Q: A tryptophan on a strand marks this site on the target, a DUF2087 domain-containing protein from the Terrabacteria group. The binder is a nanobody, numbered sequentially rather than by an antibody scheme.

Target: MAALYRARPNGRAPRRFEEKVLHDFLEDGRLKAIPRQRKKREVVLRHLAGKFEPGPSYTEKAVNEVLHRYHEDVATLRREMVGYGLLARLGSEYWRAQ

Starting binder: QVQLQESGGGLVQAGGSLRLSCAASGSISGFNKIGWYRQAPGKQRELLASINGYGYTYYADSVKDRFTISRDNAKNTVYLQINSLKPEDTAVYYCNSAKLVGAGEAESYWGQGTQVTVSS

Predicted starting complex, target first:
């Protein structure tokens, strides 16, 4: 039990906290709401970043198409993922930053 | 600022191989993406392969069976092994680094290019 609550070396939240956030905010793989609390929002955004392949570049339209599978407000998700350093952006080109 | 220097281009007969090198000034790791592109006369520059700081690779369908991208972190160098070369592979080959300058915001740095010419 104690090991599940220990913060990870990369500053990520404990595994049990992440699992609870995903349980609370996802339903059938879709995001019910974008969390207002920053720590919870980071967990959700990291989960969504994992839906991208870690090599290729994506157009903005392609990013939106992936994100639209999970929530309607794709523009907010995209901007937040760039802001958290989960997606990298150069002009209209995107790729996984992690 | 990241400076990139390509080498290893040249003239090669069809069916031959070359190993292109992209030496970076300073460490490029983590979130950075290093890509190899090419541009033939009158055509747009196209992405061939890329590798990120965690070692994940990407290949364009046109080259995935013949090209291999790899990385030597100790030398800050990215390689593109190009095999089974065809005359249509004739182009200037460019290395690109997309370096983060904010959280997820990046700037692009290009090398000078190295000519690959494949004779029939």

How do they meet?

A: Binder CDR3 runs along the target strand bearing R89, while CDR1 and CDR3 both touch target W95. All structures and outcomes here are model predictions, plausible but untested by experiment.

Q: The first design mutates the binder Y to S at position 54, Y to L at 58 and S to R at 108. The CDR2 tyrosines lack steady contacts; S108 in CDR3 grazes target L90. What happens?

A: It scores level with the parent sequence, which stays. L58 meets target P56, and R108 touches L90 and pairs with E93. Binder F31 and L100 lose their contacts, perhaps cancelling the gains.

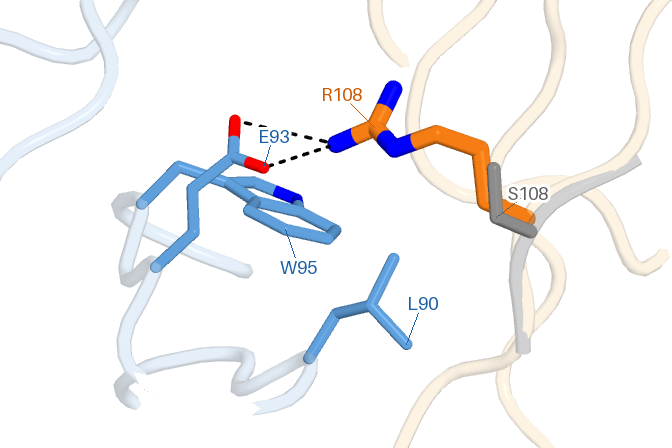
S to R at position 108 near L90, E93 and W95, with the old side chain gray, the new orange and the target blue. These views use one predicted model apiece and draw its polar contacts as dashes; a bond that most other predictions lack is treated as absent in the text.

Q: What about F to D at position 31 in CDR1 and Y to A at 56 in CDR2? F31 rests on target A97 and Q98, Y56 on target P54.

A: The design scores below the parent sequence, with no reliable placement. Losing both aromatic rings probably removes useful packing.

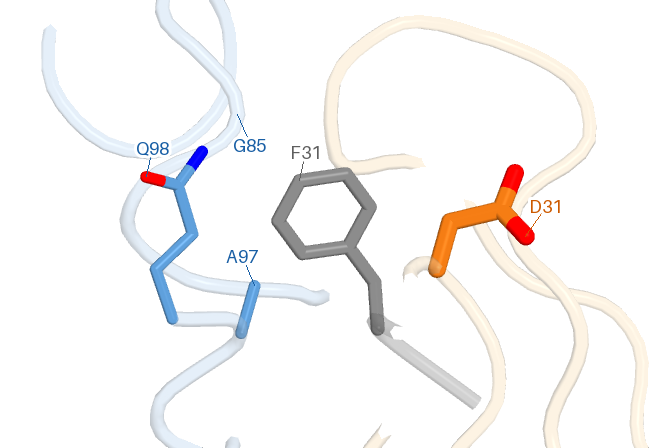
F to D at position 31, near target A97 and Q98.

Q: And Y to F at position 56, with A to G at 103 and G to K at 104 in CDR3? Y56 touches target P54 and A103 target G83; G104 forms backbone hydrogen bonds with target V82 and R89.

A: The calculation strongly disfavors it and finds no convincing pose. Lysine may crowd the backbone pairing.

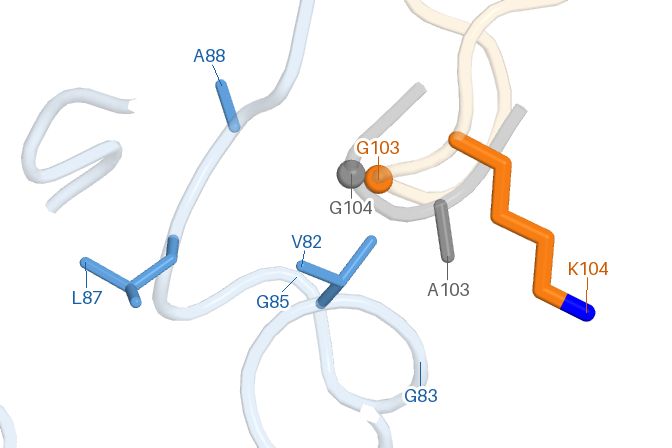
G to K at position 104 and A to G at 103, near target V82 and G83.

Q: Suppose Y to F at position 56 comes with A to L at 98 and G to S at 104? A98 in CDR3 lies against target W95.

A: Predicted binding is far worse, and the pose is uncertain. Even serine may be too large at 104, though leucine could also crowd W95.

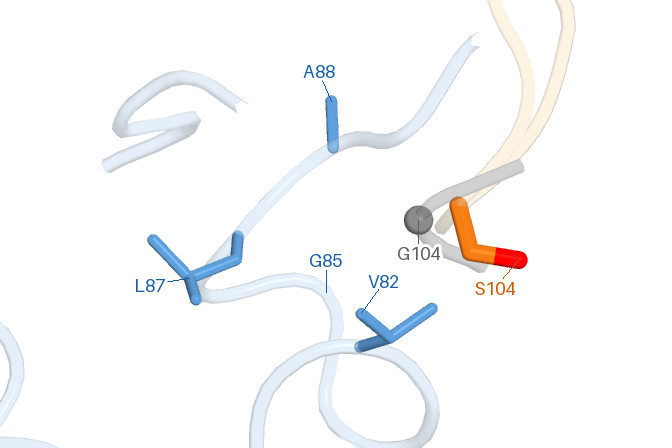
G to S at position 104, near target V82 and A88.

Q: How about Y to H at position 58, A to G at 103 and E to D at 105? Y58 has no steady partner, A103 touches target G83, and E105 touches target V82 and forms a salt bridge with R89.

A: This scores far above the parent sequence and replaces it. H58 lies on target G55 and P56, D105 keeps the salt bridge, and G103 and L100 only skim the target. New CDR2 packing or a more pliable CDR3 could be responsible.

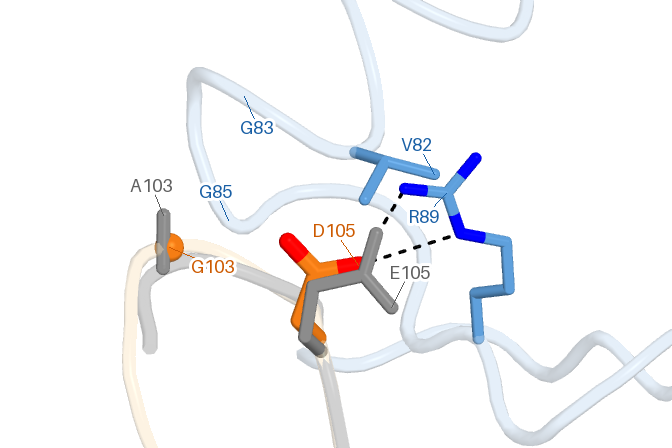
A to G at position 103 and E to D at 105, near target V82, G83 and R89.

Q: From there, H to D at position 58, G to V at 103 and E to K at 107? H58 covers target G55 and P56, G103 skims V82, G83 and G85, and E107 grazes L90.

A: It is disfavored by the calculation. V103 reaches target Y84 and K107 still grazes L90, but D58 hardly touches the P56 loop. Losing the ring against proline may outweigh the gains.

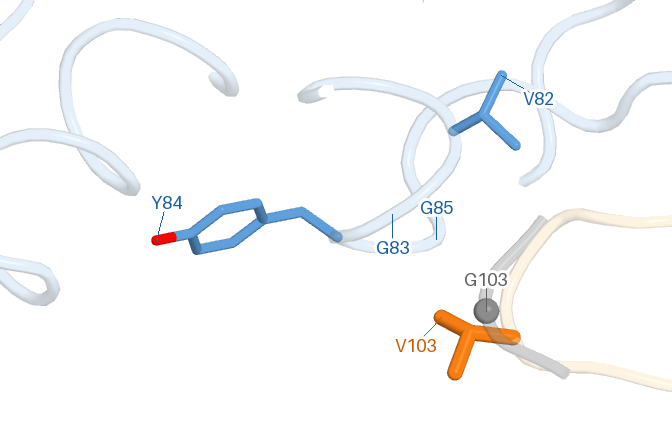
G to V at position 103, near target G83 and Y84.

Q: Take Y to R at position 56, L to I at 100 and D to N at 105. Y56 meets target P54, L100 brushes A88 and A97, and D105 pairs with R89.

A: That design is predicted to bind far worse. I100 packs against A88, but N105 loses the salt bridge and R56, still on P54, approaches target R96. Lost attraction and added repulsion are the likely causes.

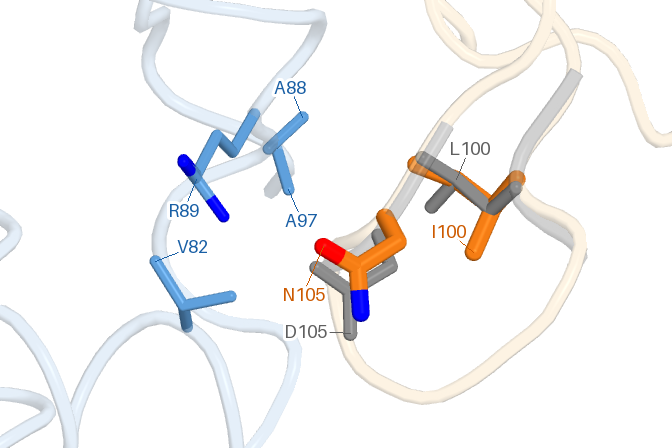
D to N at position 105 and L to I at 100, near target R89 and A88.

Q: What of Y to I at position 56, G to N at 104 and D to E at 105, changing the contacts with target P54, V82 and R89?

A: It scores far below the parent sequence, without a dependable pose. The starting binder accommodates E105, so suspicion falls mainly on losing G104.

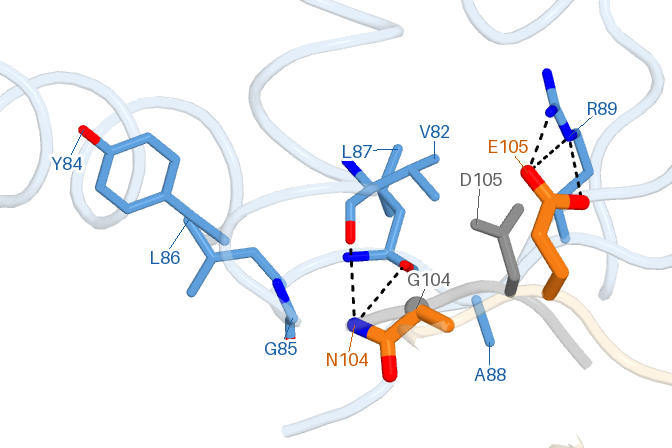
G to N at position 104 and D to E at 105, near target V82 and R89.

Q: And N to W at position 32 with G to W at 104? N32 in CDR1 hydrogen-bonds to target W95 and the A97 backbone; G104 pairs with V82 and R89.

A: The calculation heavily disfavors this and cannot place it confidently. Either bulky ring could disrupt close hydrogen bonding.

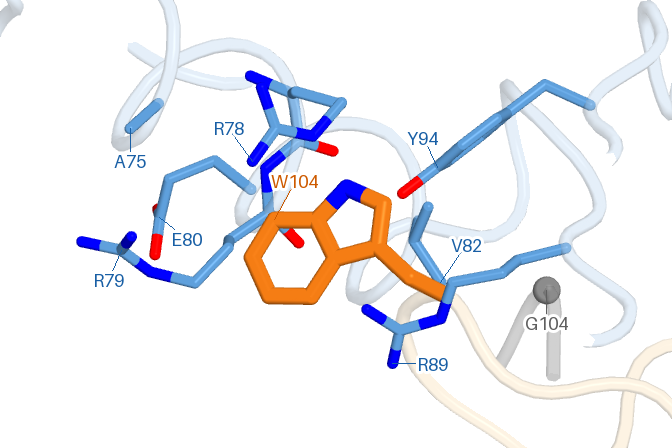
G to W at position 104, overlaid on the parent pose near target V82 and R89.

Q: Consider N to D at position 32, Y to G at 54 and L to I at 100. N32 bonds to target W95 and A97, Y54 now touches target Q98, and L100 brushes A88 and A97.

A: Binding is predicted to be worse. I100 meets A88, but D32 and G54 hold no steady contact. Aspartate cannot donate a side-chain hydrogen bond as asparagine does, which may explain the loss.

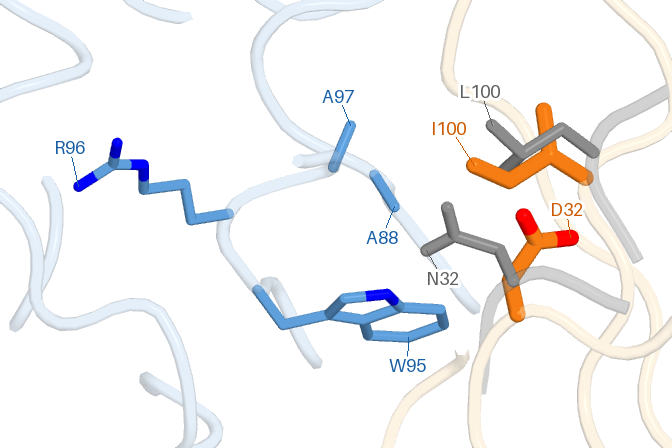
L to I at position 100 and N to D at 32, near target A88, W95 and A97.

Q: What does S to G at position 108 do alone? The serine now rests on target L90.

A: The calculation favors it, making it the parent sequence. G108 only grazes L90, while binder framework residue Y37 gains a hydrogen bond to target E93. Removing the side chain may let the surfaces settle closer.

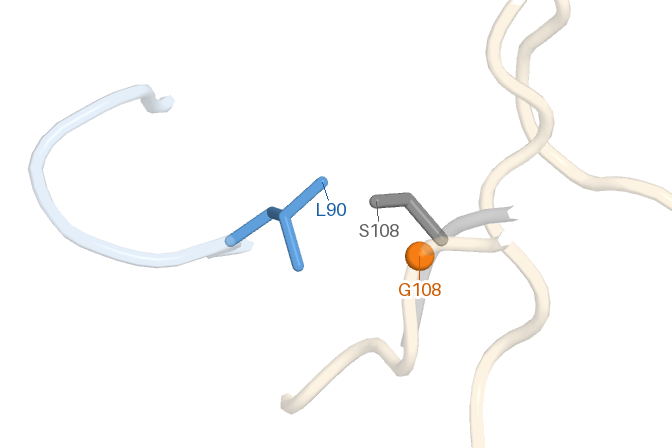
S to G at position 108, beside target L90.

Q: Then N to L at position 32, G to I at 104 and D to K at 105? The old residues bond to target W95, A97, V82 and R89.

A: The design scores far below the parent sequence, with no trustworthy pose. Leucine lacks the amide, isoleucine adds bulk and lysine would face R89, so all are plausible causes.

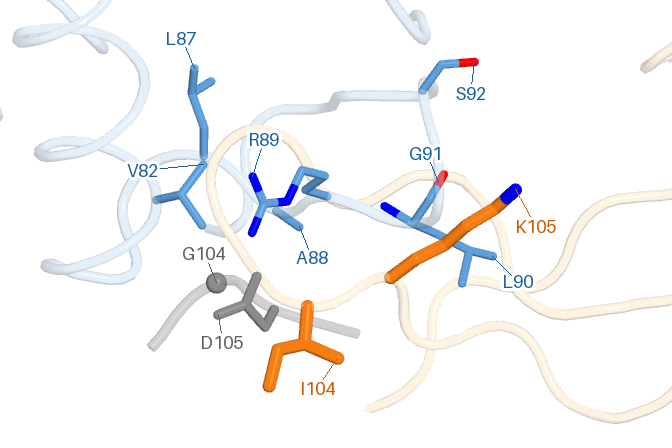
G to I at position 104 and D to K at 105, overlaid on the parent pose near target V82 and R89.

Q: How do K to R at position 33 and Y to L at 56 fare? K33 in CDR1 bonds to target S57, pairs with E93 and lies on W95; Y56 touches P54.

A: The pair is predicted to bind better and is carried forward. R33 keeps E93 and W95 but loses S57, L56 keeps P54, and binder Y54 leaves Q98. Arginine's flat end may suit the tryptophan, though the contacts don't explain the gain.

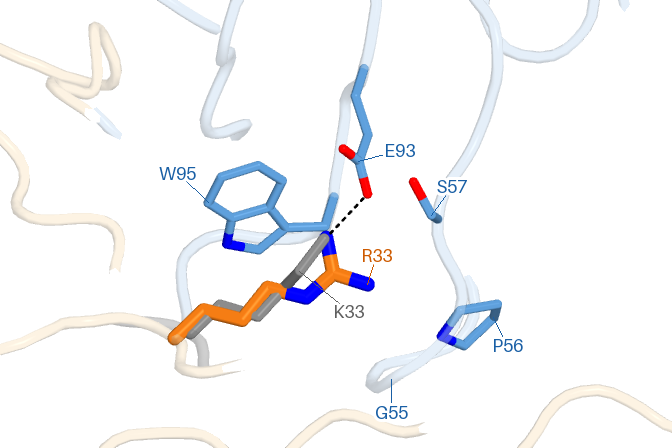
K to R at position 33, near target S57, E93 and W95.

Q: And R to N at position 33 with G to M at 103? R33 holds target E93 and W95; G103 skims V82, G83 and G85.

A: It is strongly disfavored by the calculation, and its placement is unclear. Asparagine cannot form the salt bridge, and methionine may crowd the loop.

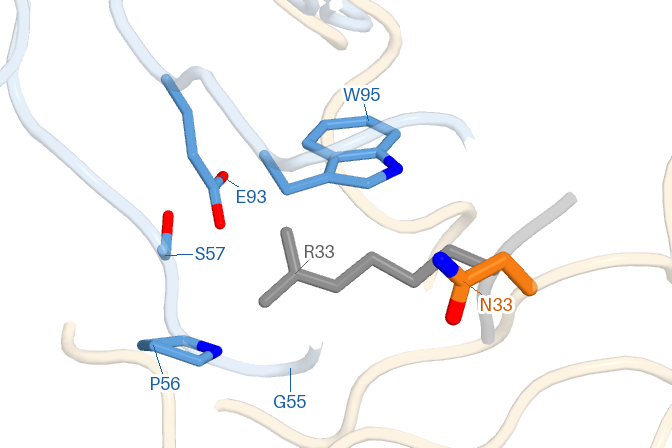
R to N at position 33, overlaid on the parent pose near target E93 and W95.

Q: What about R to K at position 33, facing target E93 and W95, with L to D at 100, which brushes A88 and A97?

A: This scores far below the parent sequence and has no settled pose. Lysine serves in earlier designs, so a charge beside those alanines is the likelier problem.

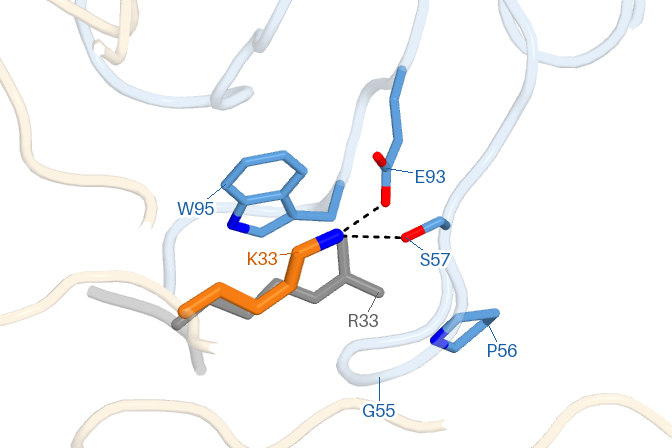
R to K at position 33, near target E93 and W95.

Q: Or R to V at position 33 with A to L at 106? Both old residues touch target W95; A106 also meets L90 and bonds to the R89 backbone.

A: Predicted binding is much worse, with no credible pose. Valine gives up the charge facing E93, and leucine may not fit against W95.

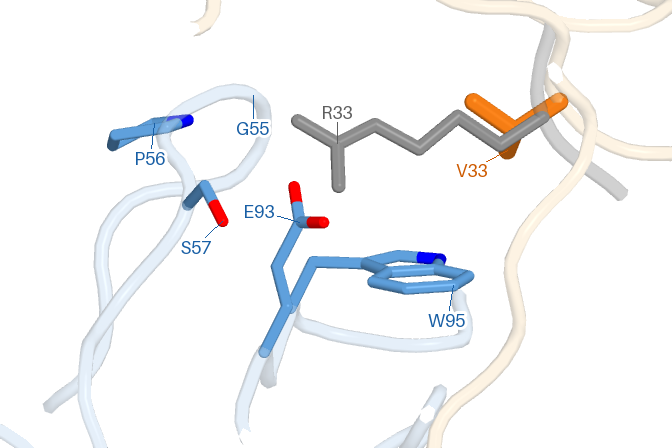
R to V at position 33, overlaid on the parent pose near target E93 and W95.

Q: And N to D at position 52, Y to N at 54 and D to E at 105? The CDR2 pair has no steady contacts; D105 pairs with target R89.

A: It scores about the same, so the parent sequence stays. The CDR2 pair remains uninvolved, E105 keeps R89 and touches V82, and binder Y37 packs less against E93. Either acid seems acceptable at 105.

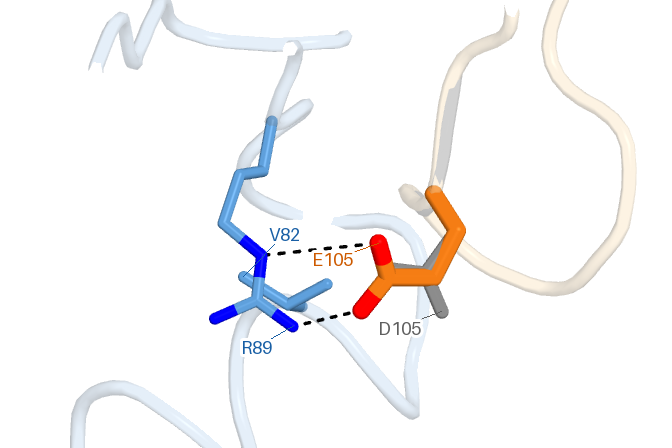
D to E at position 105, near target V82 and R89.

Q: Which design is best overall?

A: The one carrying R33, L56, H58, G103, D105 and G108. It scores far above the start, with a confidently predicted interface.

Final binder: QVQLQESGGGLVQAGGSLRLSCAASGSISGFNRIGWYRQAPGKQRELLASINGYGLTHYADSVKDRFTISRDNAKNTVYLQINSLKPEDTAVYYCNSAKLVGGGDAEGYWGQGTQVTVSS

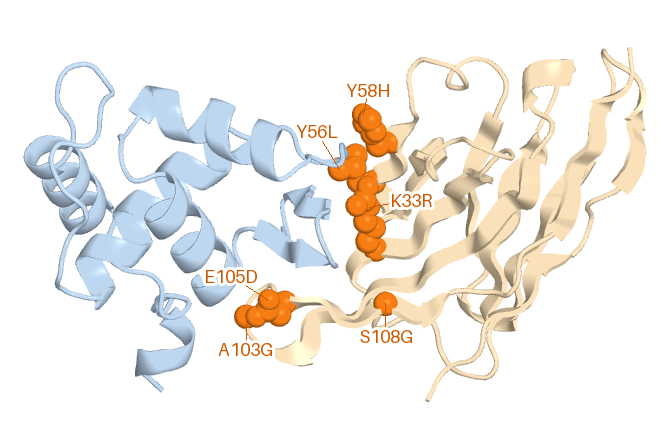
The final complex, target pale blue and binder pale orange, with side chains that differ from the start as orange spheres.

Q: What does this target want from a binder?

A: The predictions favor glycine at binder position 104 and alanine at 106 for backbone pairing with target R89, and an acid at 105 for its side chain. Around target W95 and E93, they favor asparagine at 32, a long positive side chain at 33, tyrosine at 37 and alanine at 98. Leucine at 56 and histidine at 58 cover the target's P54 to P56 loop, and glycine suits 103 and 108.

They disfavor designs with any tested replacement of G104, lost charge at 33 or 105, aspartate at 100, arginine at 56, or leucine at 98 or 106. Those mutations all come in combinations, so their individual costs remain inferences.